# Substitutions in a minibinder against ThiS

The target is the sulfur carrier protein ThiS from Bacillota.

Target sequence: MLKVNGKDRMFTAGKTVMDLLREMKYPAERVAVERNGDIVPKRCFSEVCLEDGDTIEVVSFVGGG

Starting minibinder sequence: PSPLTILIEKLLIEVKLTLYLNPESDPKEGQKLIDKFEKAAKKFKEMVKGSPDPYDQRILRFIKMAEFIVPWWHKVQKELKLRQQQHHHQ

Co-folded model of the target and the binder:
Amino acid sequence: MLKVNGKDRMFTAGKTVMDLLREMKYPAERVAVERNGDIVPKRCFSEVCLEDGDTIEVVSFVGGG
Amino acid sequence: PSPLTILIEKLLIEVKLTLYLNPESDPKEGQKLIDKFEKAAKKFKEMVKGSPDPYDQRILRFIKMAEFIVPWWHKVQKELKLRQQQHHHQ
Repeated sequence: MLKVNGKDRMFTAGKTVMDLLREMKYPAERVAVERNGDIVPKRCFSEVCLEDGDTIEVVSFVGGG
Repeated sequence: PSPLTILIEKLLIEVKLTLYLNPESDPKEGQKLIDKFEKAAKKFKEMVKGSPDPYDQRILRFIKMAEFIVPWWHKVQKELKLRQQQHHHQ
């Protein structure tokens, strides 16, 4: 189980932060991501794997949404 | 929206563009932005204290993310300095 923006989501082994953003329909260019208290830089979205029990905050800074 | 709300939204965009997306850029400009952001964020939090308004809560969430970005940005800047020092250390 993941907690994303305070809401529970199903955890699936092998998915990355980029995969999560795709499922949430967030353009990677418009978001900042924090995982378990640590900032995930944009260049790492495809490399950082989600883990069971992760707490993730995804914020879309305005520039159209 | 109040002038403070407009200001904090603009600063949040700048935090993303300057600190999060370009963390290895000019440390002086980054620090100026941090100083402005922290001052405006403190005032905004006091202005909307206890507000149930979803718009205010959304901005507070953006502020929280930016507050994680600031210490991370400082860490990136320190690591850049250490790499430069290690190059000369030998």

Every structure and every effect on binding described here is computed rather than measured, and rests on how a structure prediction model judges the interface.

## Side chains facing target Ile39 and Phe61

Round 1 makes the substitution M65W in the binder's third helix, and the modelled interaction gets much weaker. Met65 lies across the target's strands, touching Ala32, Val33, Glu34, Glu57 and Val59, as well as Phe61 in a loop. With tryptophan there, the binder cannot be placed reliably on the target. A flexible methionine probably follows this surface in a way that a rigid double ring cannot. The starting design remains the incumbent, the best design so far and the basis for the next round.

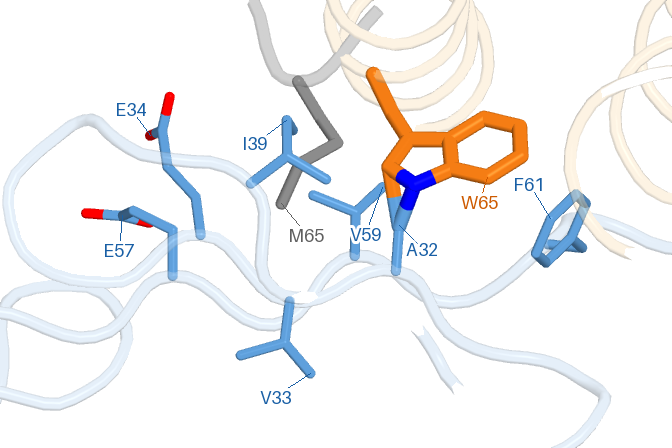
M65W beside target Ala32, Glu34, Glu57, Val59 and Phe61, with the old side chain in gray, the new one in orange and target residues in blue. Only one of the repeated predictions is pictured each time, with dashes for its possible hydrogen bonds; the description keeps to bonds found in a majority of the models.

Round 2 tries W72Y, further along the same helix, and predicted affinity is far lower. Binder Trp72 rests against target Ile39 and Pro41, whereas the tyrosine variant yields no trustworthy complex. A smaller ring may cover the pair less fully, but there are no new contacts to show why this design tolerates the change so poorly.

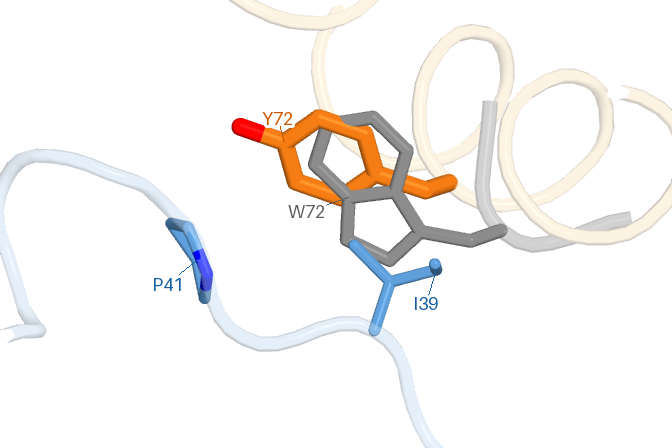
W72Y with target Ile39 and Pro41.

In round 3, L12Y alters the first helix, and the variant is predicted to bind much more weakly. Binder Leu12 sits against target Phe61. The variant's placement is too uncertain to interpret, although a reasonable guess is that an aromatic ring is too bulky for the space leucine occupies.

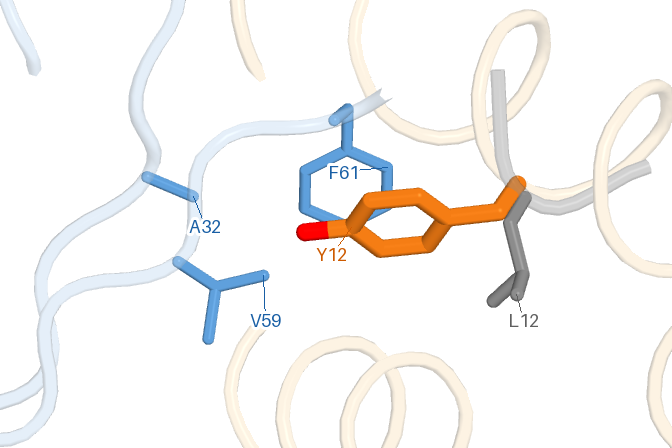
L12Y, overlaid on the incumbent's pose, with target Ala32, Val59 and Phe61.

Round 4 introduces W72M, which greatly weakens the modelled interaction. Tryptophan's packing on target Ile39 and Pro41 gives way to a complex with no dependable arrangement. Methionine is nonpolar but has no flat face, so hydrophobicity alone seems insufficient here. The starting design is still the incumbent.

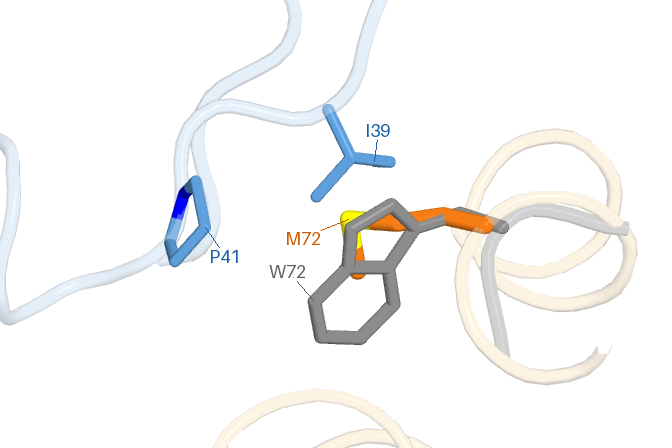
W72M, overlaid on the incumbent's pose, with target Ile39 and Pro41.

Round 5 makes F62Q in the third helix, and predicted affinity is far higher. Binder Phe62 contacts target Val59 and Ser60; glutamine keeps Val59 and lies against target Phe61 instead of Ser60. This is where a target strand runs out into the terminal loop, and a slender, flexible side chain plausibly fits it better than a ring. Although glutamine ends in a polar amide, its methylene groups can still pack on nonpolar neighbors. The F62Q variant becomes the incumbent.

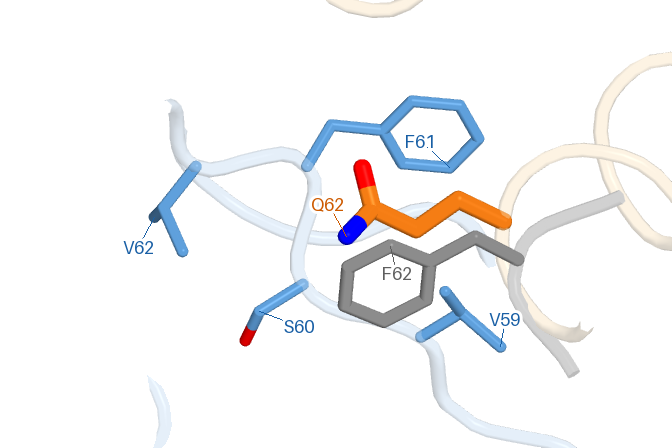
F62Q with target Val59, Ser60, Phe61 and Val62.

## The margins of the contact surface

Round 6 tests I13L in the first helix, and predicted affinity is essentially unchanged. Binder Ile13 only grazes target Phe61 and Gly63, and leucine makes similarly faint contact with target Val62. Exchanging one isomer for another at so peripheral a position probably alters little buried surface. Ile13 stays.

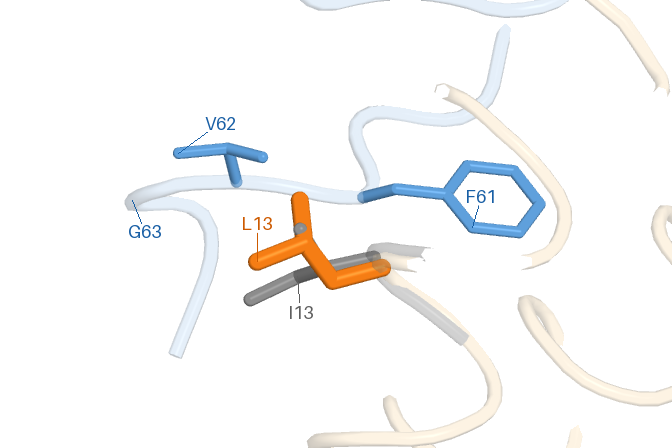
I13L with target Phe61, Val62 and Gly63.

With F68N in round 7, the design is predicted to bind more tightly. In the incumbent, Phe68 of the third helix leans on target Ile39. Asparagine instead lies against target Glu34 and forms a hydrogen bond to it, while binder Gln62 gains a hydrogen bond to the backbone of target Ser60. An amide is a natural partner for a carboxylate, and these polar links appear to outweigh the lost ring contact. F68N is carried forward alongside F62Q.

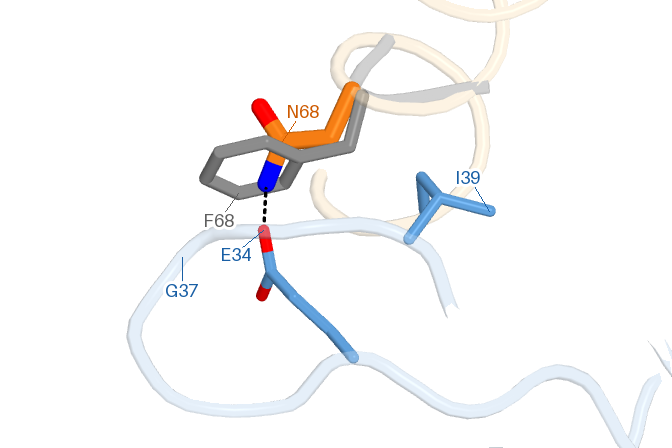
F68N with target Glu34, Gly37 and Ile39.

Round 8 makes W72V, and the modelled interaction gets far weaker. Valine still touches target Ile39 but, unlike tryptophan, falls short of Pro41. Binder Tyr20 also loses its contact with that proline, while binder Asn68 picks up one with Ile39. The short side chain apparently leaves Pro41 uncovered, so the incumbent keeps Trp72.

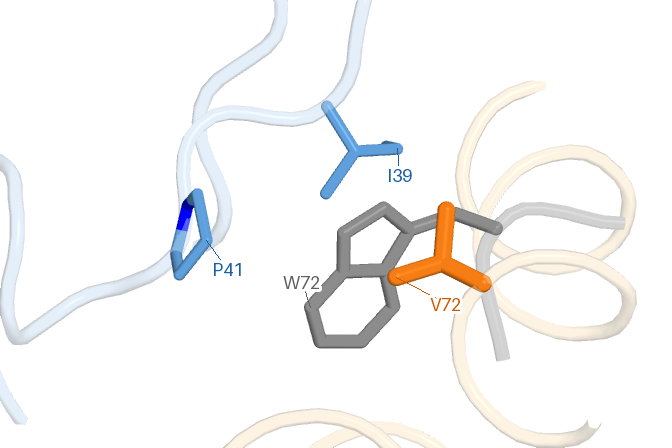
W72V with target Ile39 and Pro41.

Round 9 places R61Y in the third helix, and predicted affinity is lower. Binder Arg61 only brushes target Val59, whereas tyrosine packs against it and forms hydrogen bonds to target Asn5 and Glu57. These contacts do not explain the loss, and they show that a better connected side chain need not make a better design. Arg61 is retained.

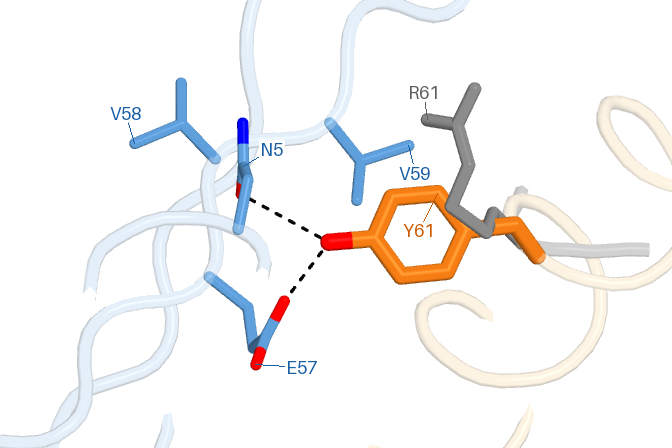
R61Y with target Asn5, Glu57, Val58 and Val59.

## The central patch and the helices around it

In round 10, I69T gives a design predicted to bind much more weakly. Binder Ile69, in the third helix, packs against target Ile39, which threonine hardly reaches. In the first helix, Leu12 also loses contact with target Phe61. A smaller, partly polar side chain probably loosens the hydrophobic packing beyond its own position, and the substitution is dropped.

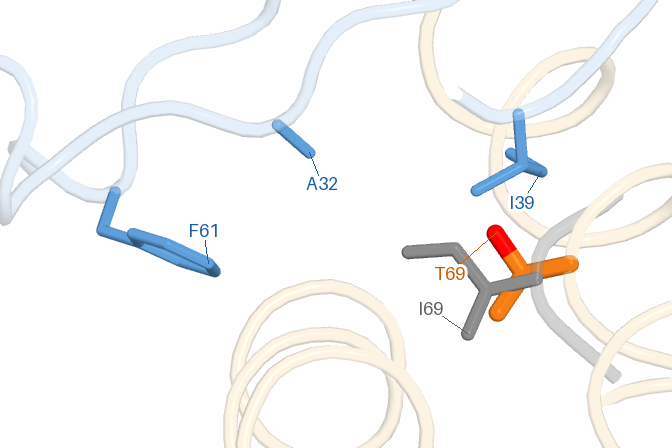
I69T with target Ala32, Ile39 and Phe61.

Round 11 tries K43L in the second helix, leaving the modelled interaction about as strong as before. Neither lysine nor leucine makes persistent contact with the target. The hydrogen bond from binder Gln62 to the backbone of target Ser60 disappears, which suggests that this bond alone is not decisive. The incumbent keeps Lys43.

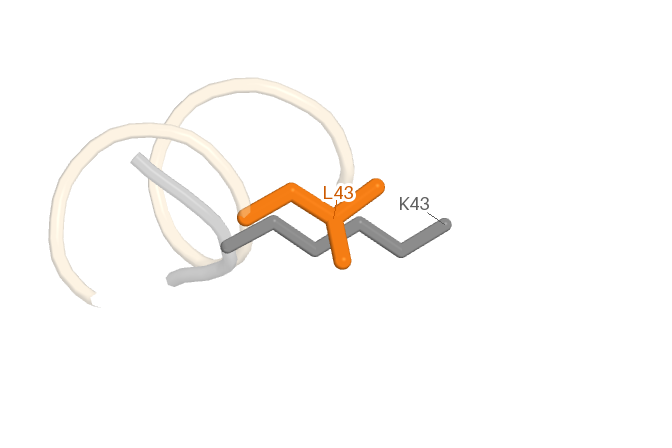
K43L, with no target residue near enough to be drawn.

Round 12 introduces L12F, and predicted affinity falls sharply. Phenylalanine keeps leucine's contact with target Phe61 and adds target Val59, but binder Met65 no longer touches Phe61. The larger side chain may gain its reach by disturbing a neighbor's packing. Together with L12Y, this suggests that the position has room for leucine but accommodates a ring poorly. Leu12 stays.

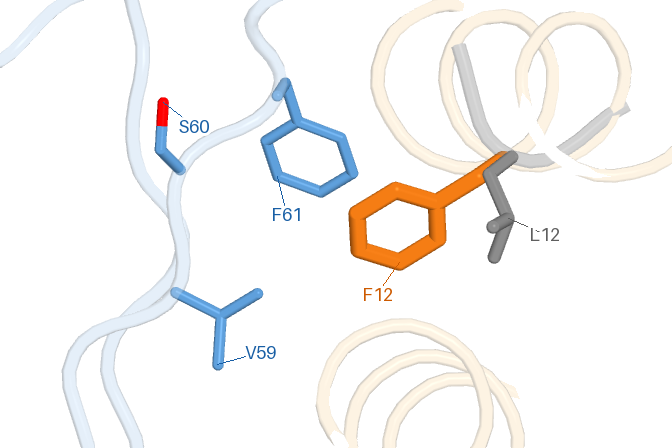
L12F with target Val59, Ser60 and Phe61.

Round 13 makes Y20F in the first helix, and the modelled interaction becomes much weaker. Binder Tyr20 packs among target Ala32, Ile39, Val40 and Pro41 and forms hydrogen bonds to the backbone of target Val33 and Val40. Phenylalanine preserves that packing and extends it to target Lys42 and Phe45, and binder Lys16 gains contact with target Arg30. Without the hydroxyl, however, the hydrogen bonds are gone. Backbone polar groups are costly to cover without a partner, which probably explains why the extra packing fails to compensate. Tyr20 is kept.

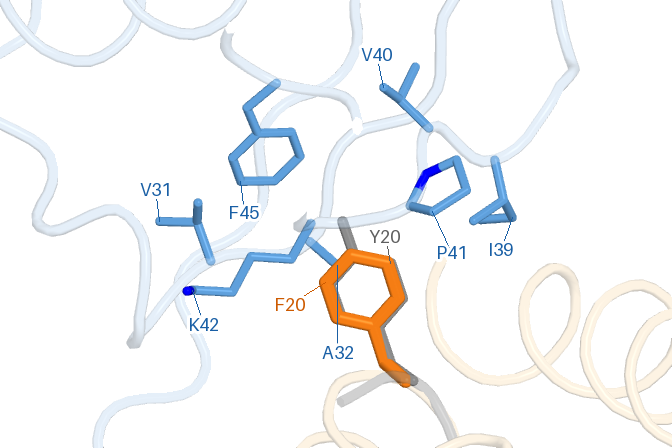
Y20F with target Ala32, Ile39, Val40, Pro41, Lys42 and Phe45.

Round 14 tests I69E, and the variant is predicted to bind far more weakly. Isoleucine provides a nonpolar partner for target Ile39, whereas glutamate leaves the binder without a reliable position on the target. Burying a charge against a hydrocarbon side chain is generally unfavorable. As with threonine, the likely lesson is that position 69 needs to be hydrophobic, and the incumbent stands.

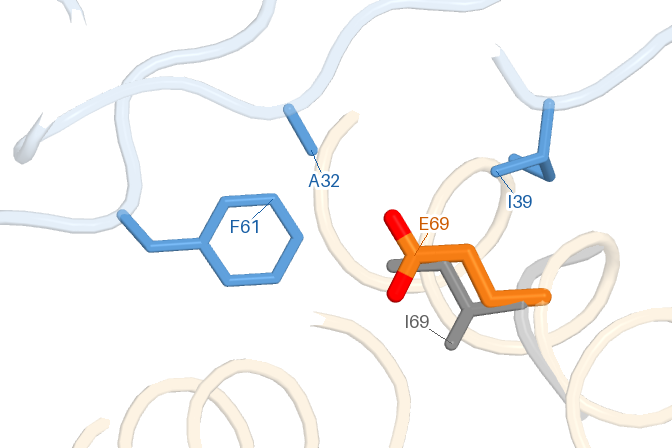
I69E, overlaid on the incumbent's pose, with target Ala32, Ile39 and Phe61.

## The target's loops and the strands between them

Round 15 applies W72Y to the incumbent that now carries Gln62 and Asn68, and predicted affinity holds about level. Tyrosine contacts target Ile39 and Pro41 just as tryptophan does. The same substitution is very costly in round 2, so its effect depends on the rest of the design; perhaps the improved interface can absorb a change that the starting one cannot. With no clear gain, Trp72 remains.

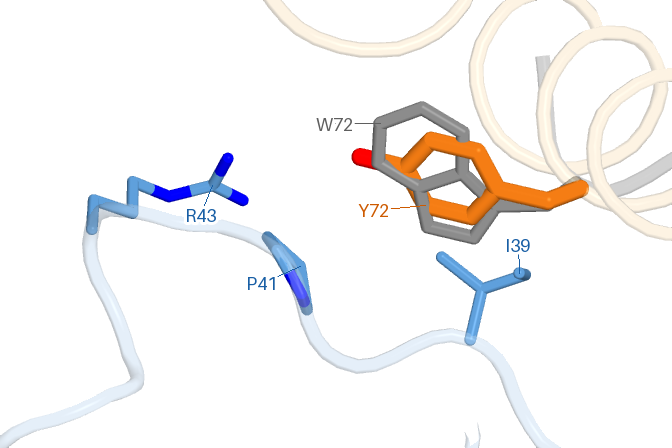
W72Y with target Ile39, Pro41 and Arg43.

Round 16 makes K16F in the first helix, and the modelled interaction gets stronger. In the incumbent, Lys16 packs only on target Phe61. Phenylalanine keeps that contact and also meets target Glu29, Arg30, Val31, Ala32 and Val62. The ring seems to fill the space between the target's segment around Arg30 and its terminal loop, burying surface that a thin, charged lysine leaves open. K16F joins the incumbent.

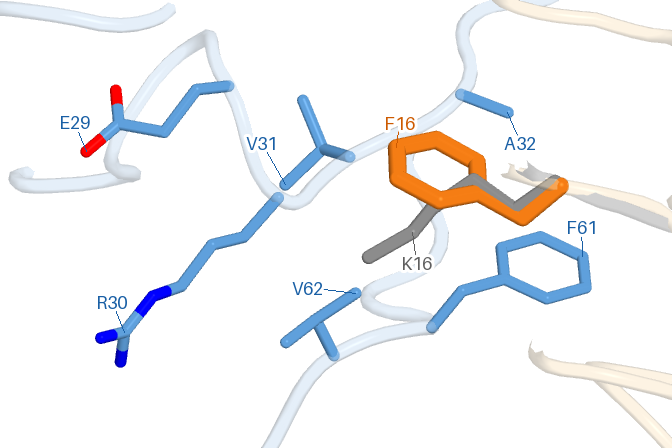
K16F with target Glu29, Arg30, Val31, Ala32, Phe61 and Val62.

In round 17, W72F makes no appreciable difference to predicted affinity. Phenylalanine spans target Ile39 and Pro41, as tryptophan and tyrosine do and valine does not. In this background the useful feature appears to be an aromatic face that reaches both residues, with no particular need for the indole nitrogen. The incumbent keeps Trp72.

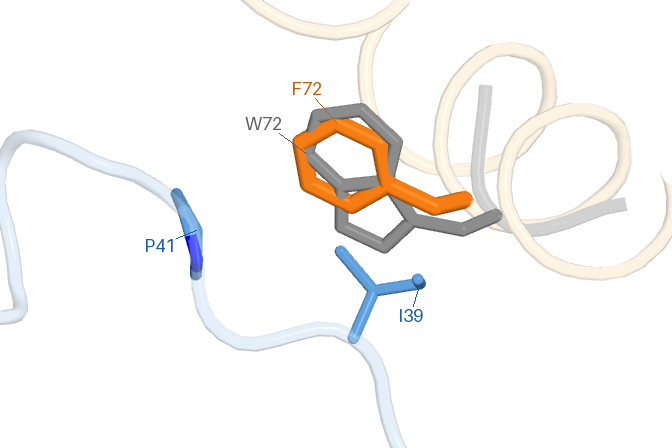
W72F with target Ile39 and Pro41.

Round 18 applies M65W to the present incumbent, and the design is predicted to bind much more weakly. Tryptophan retains methionine's contacts with target Ala32, Val59 and Phe61 but gives up Val33, Glu34 and Glu57. Binder Gln62 loses its packing on target Val59, while binder Arg61 gains a hydrogen bond to target Asn5 and a salt bridge with target Glu57. The bulky ring probably disrupts the close fit across the strands, and the new polar contacts do not make up for it. Met65 is retained.

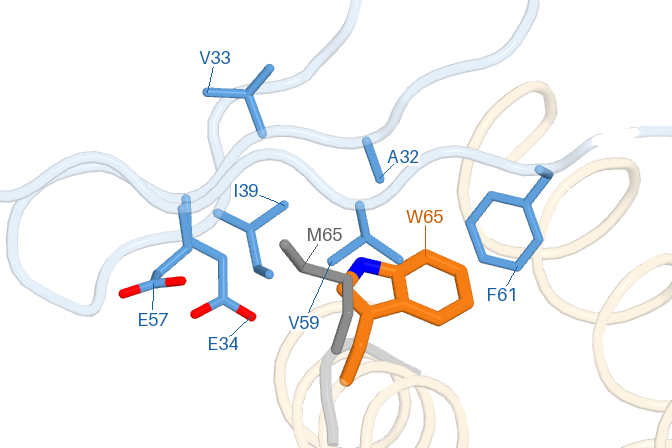
M65W with target Ala32, Val33, Glu34, Glu57, Val59 and Phe61.

## The interface as a whole

The best design of the series is the incumbent from round 16. It combines K16F, F62Q and F68N and is predicted to bind far more tightly than the starting design, in a confidently modelled complex.

Final sequence: PSPLTILIEKLLIEVFLTLYLNPESDPKEGQKLIDKFEKAAKKFKEMVKGSPDPYDQRILRQIKMAENIVPWWHKVQKELKLRQQQHHHQ

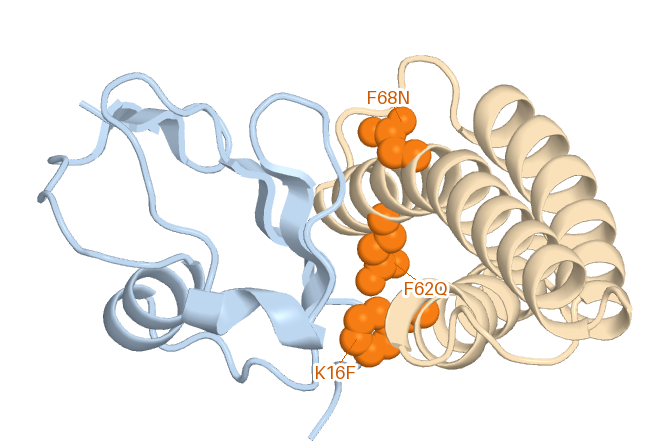
The whole final complex, with the target in pale blue, the binder in pale orange and the side chains changed by K16F, F62Q and F68N as orange spheres.

The predictions favor a binder whose first and third helices cover the nonpolar surface formed by target Ala32, Ile39, Pro41, Val59 and Phe61 while pairing with the polar groups nearby. On the first helix, they favor tyrosine at position 20, with its hydroxyl available to the backbone of target Val33 and Val40. Phenylalanine at position 16 spans the gap between target Arg30 and Phe61, and leucine suits the adjoining site at position 12.

On the third helix, the preferred side chains are a flexible methionine at position 65 across the target's strands, a nonpolar isoleucine at 69 against target Ile39, and an aromatic ring at 72 over target Ile39 and Pro41. Tryptophan is the safest ring there, although tyrosine and phenylalanine do about as well in the improved designs. At positions 62 and 68, amides are preferred to phenylalanine, with glutamine beside target Val59 and Phe61 and asparagine bonded to target Glu34.

The predictions disfavor bulky rings at binder positions 12 and 65, polar or charged side chains at 69, nonaromatic ones at 72, tyrosine in place of Arg61, and removal of the Tyr20 hydroxyl. The swaps tried at positions 13 and 43 make little difference. Added contact appears most useful when it leaves the central packing and the backbone hydrogen bonds of binder Tyr20 intact.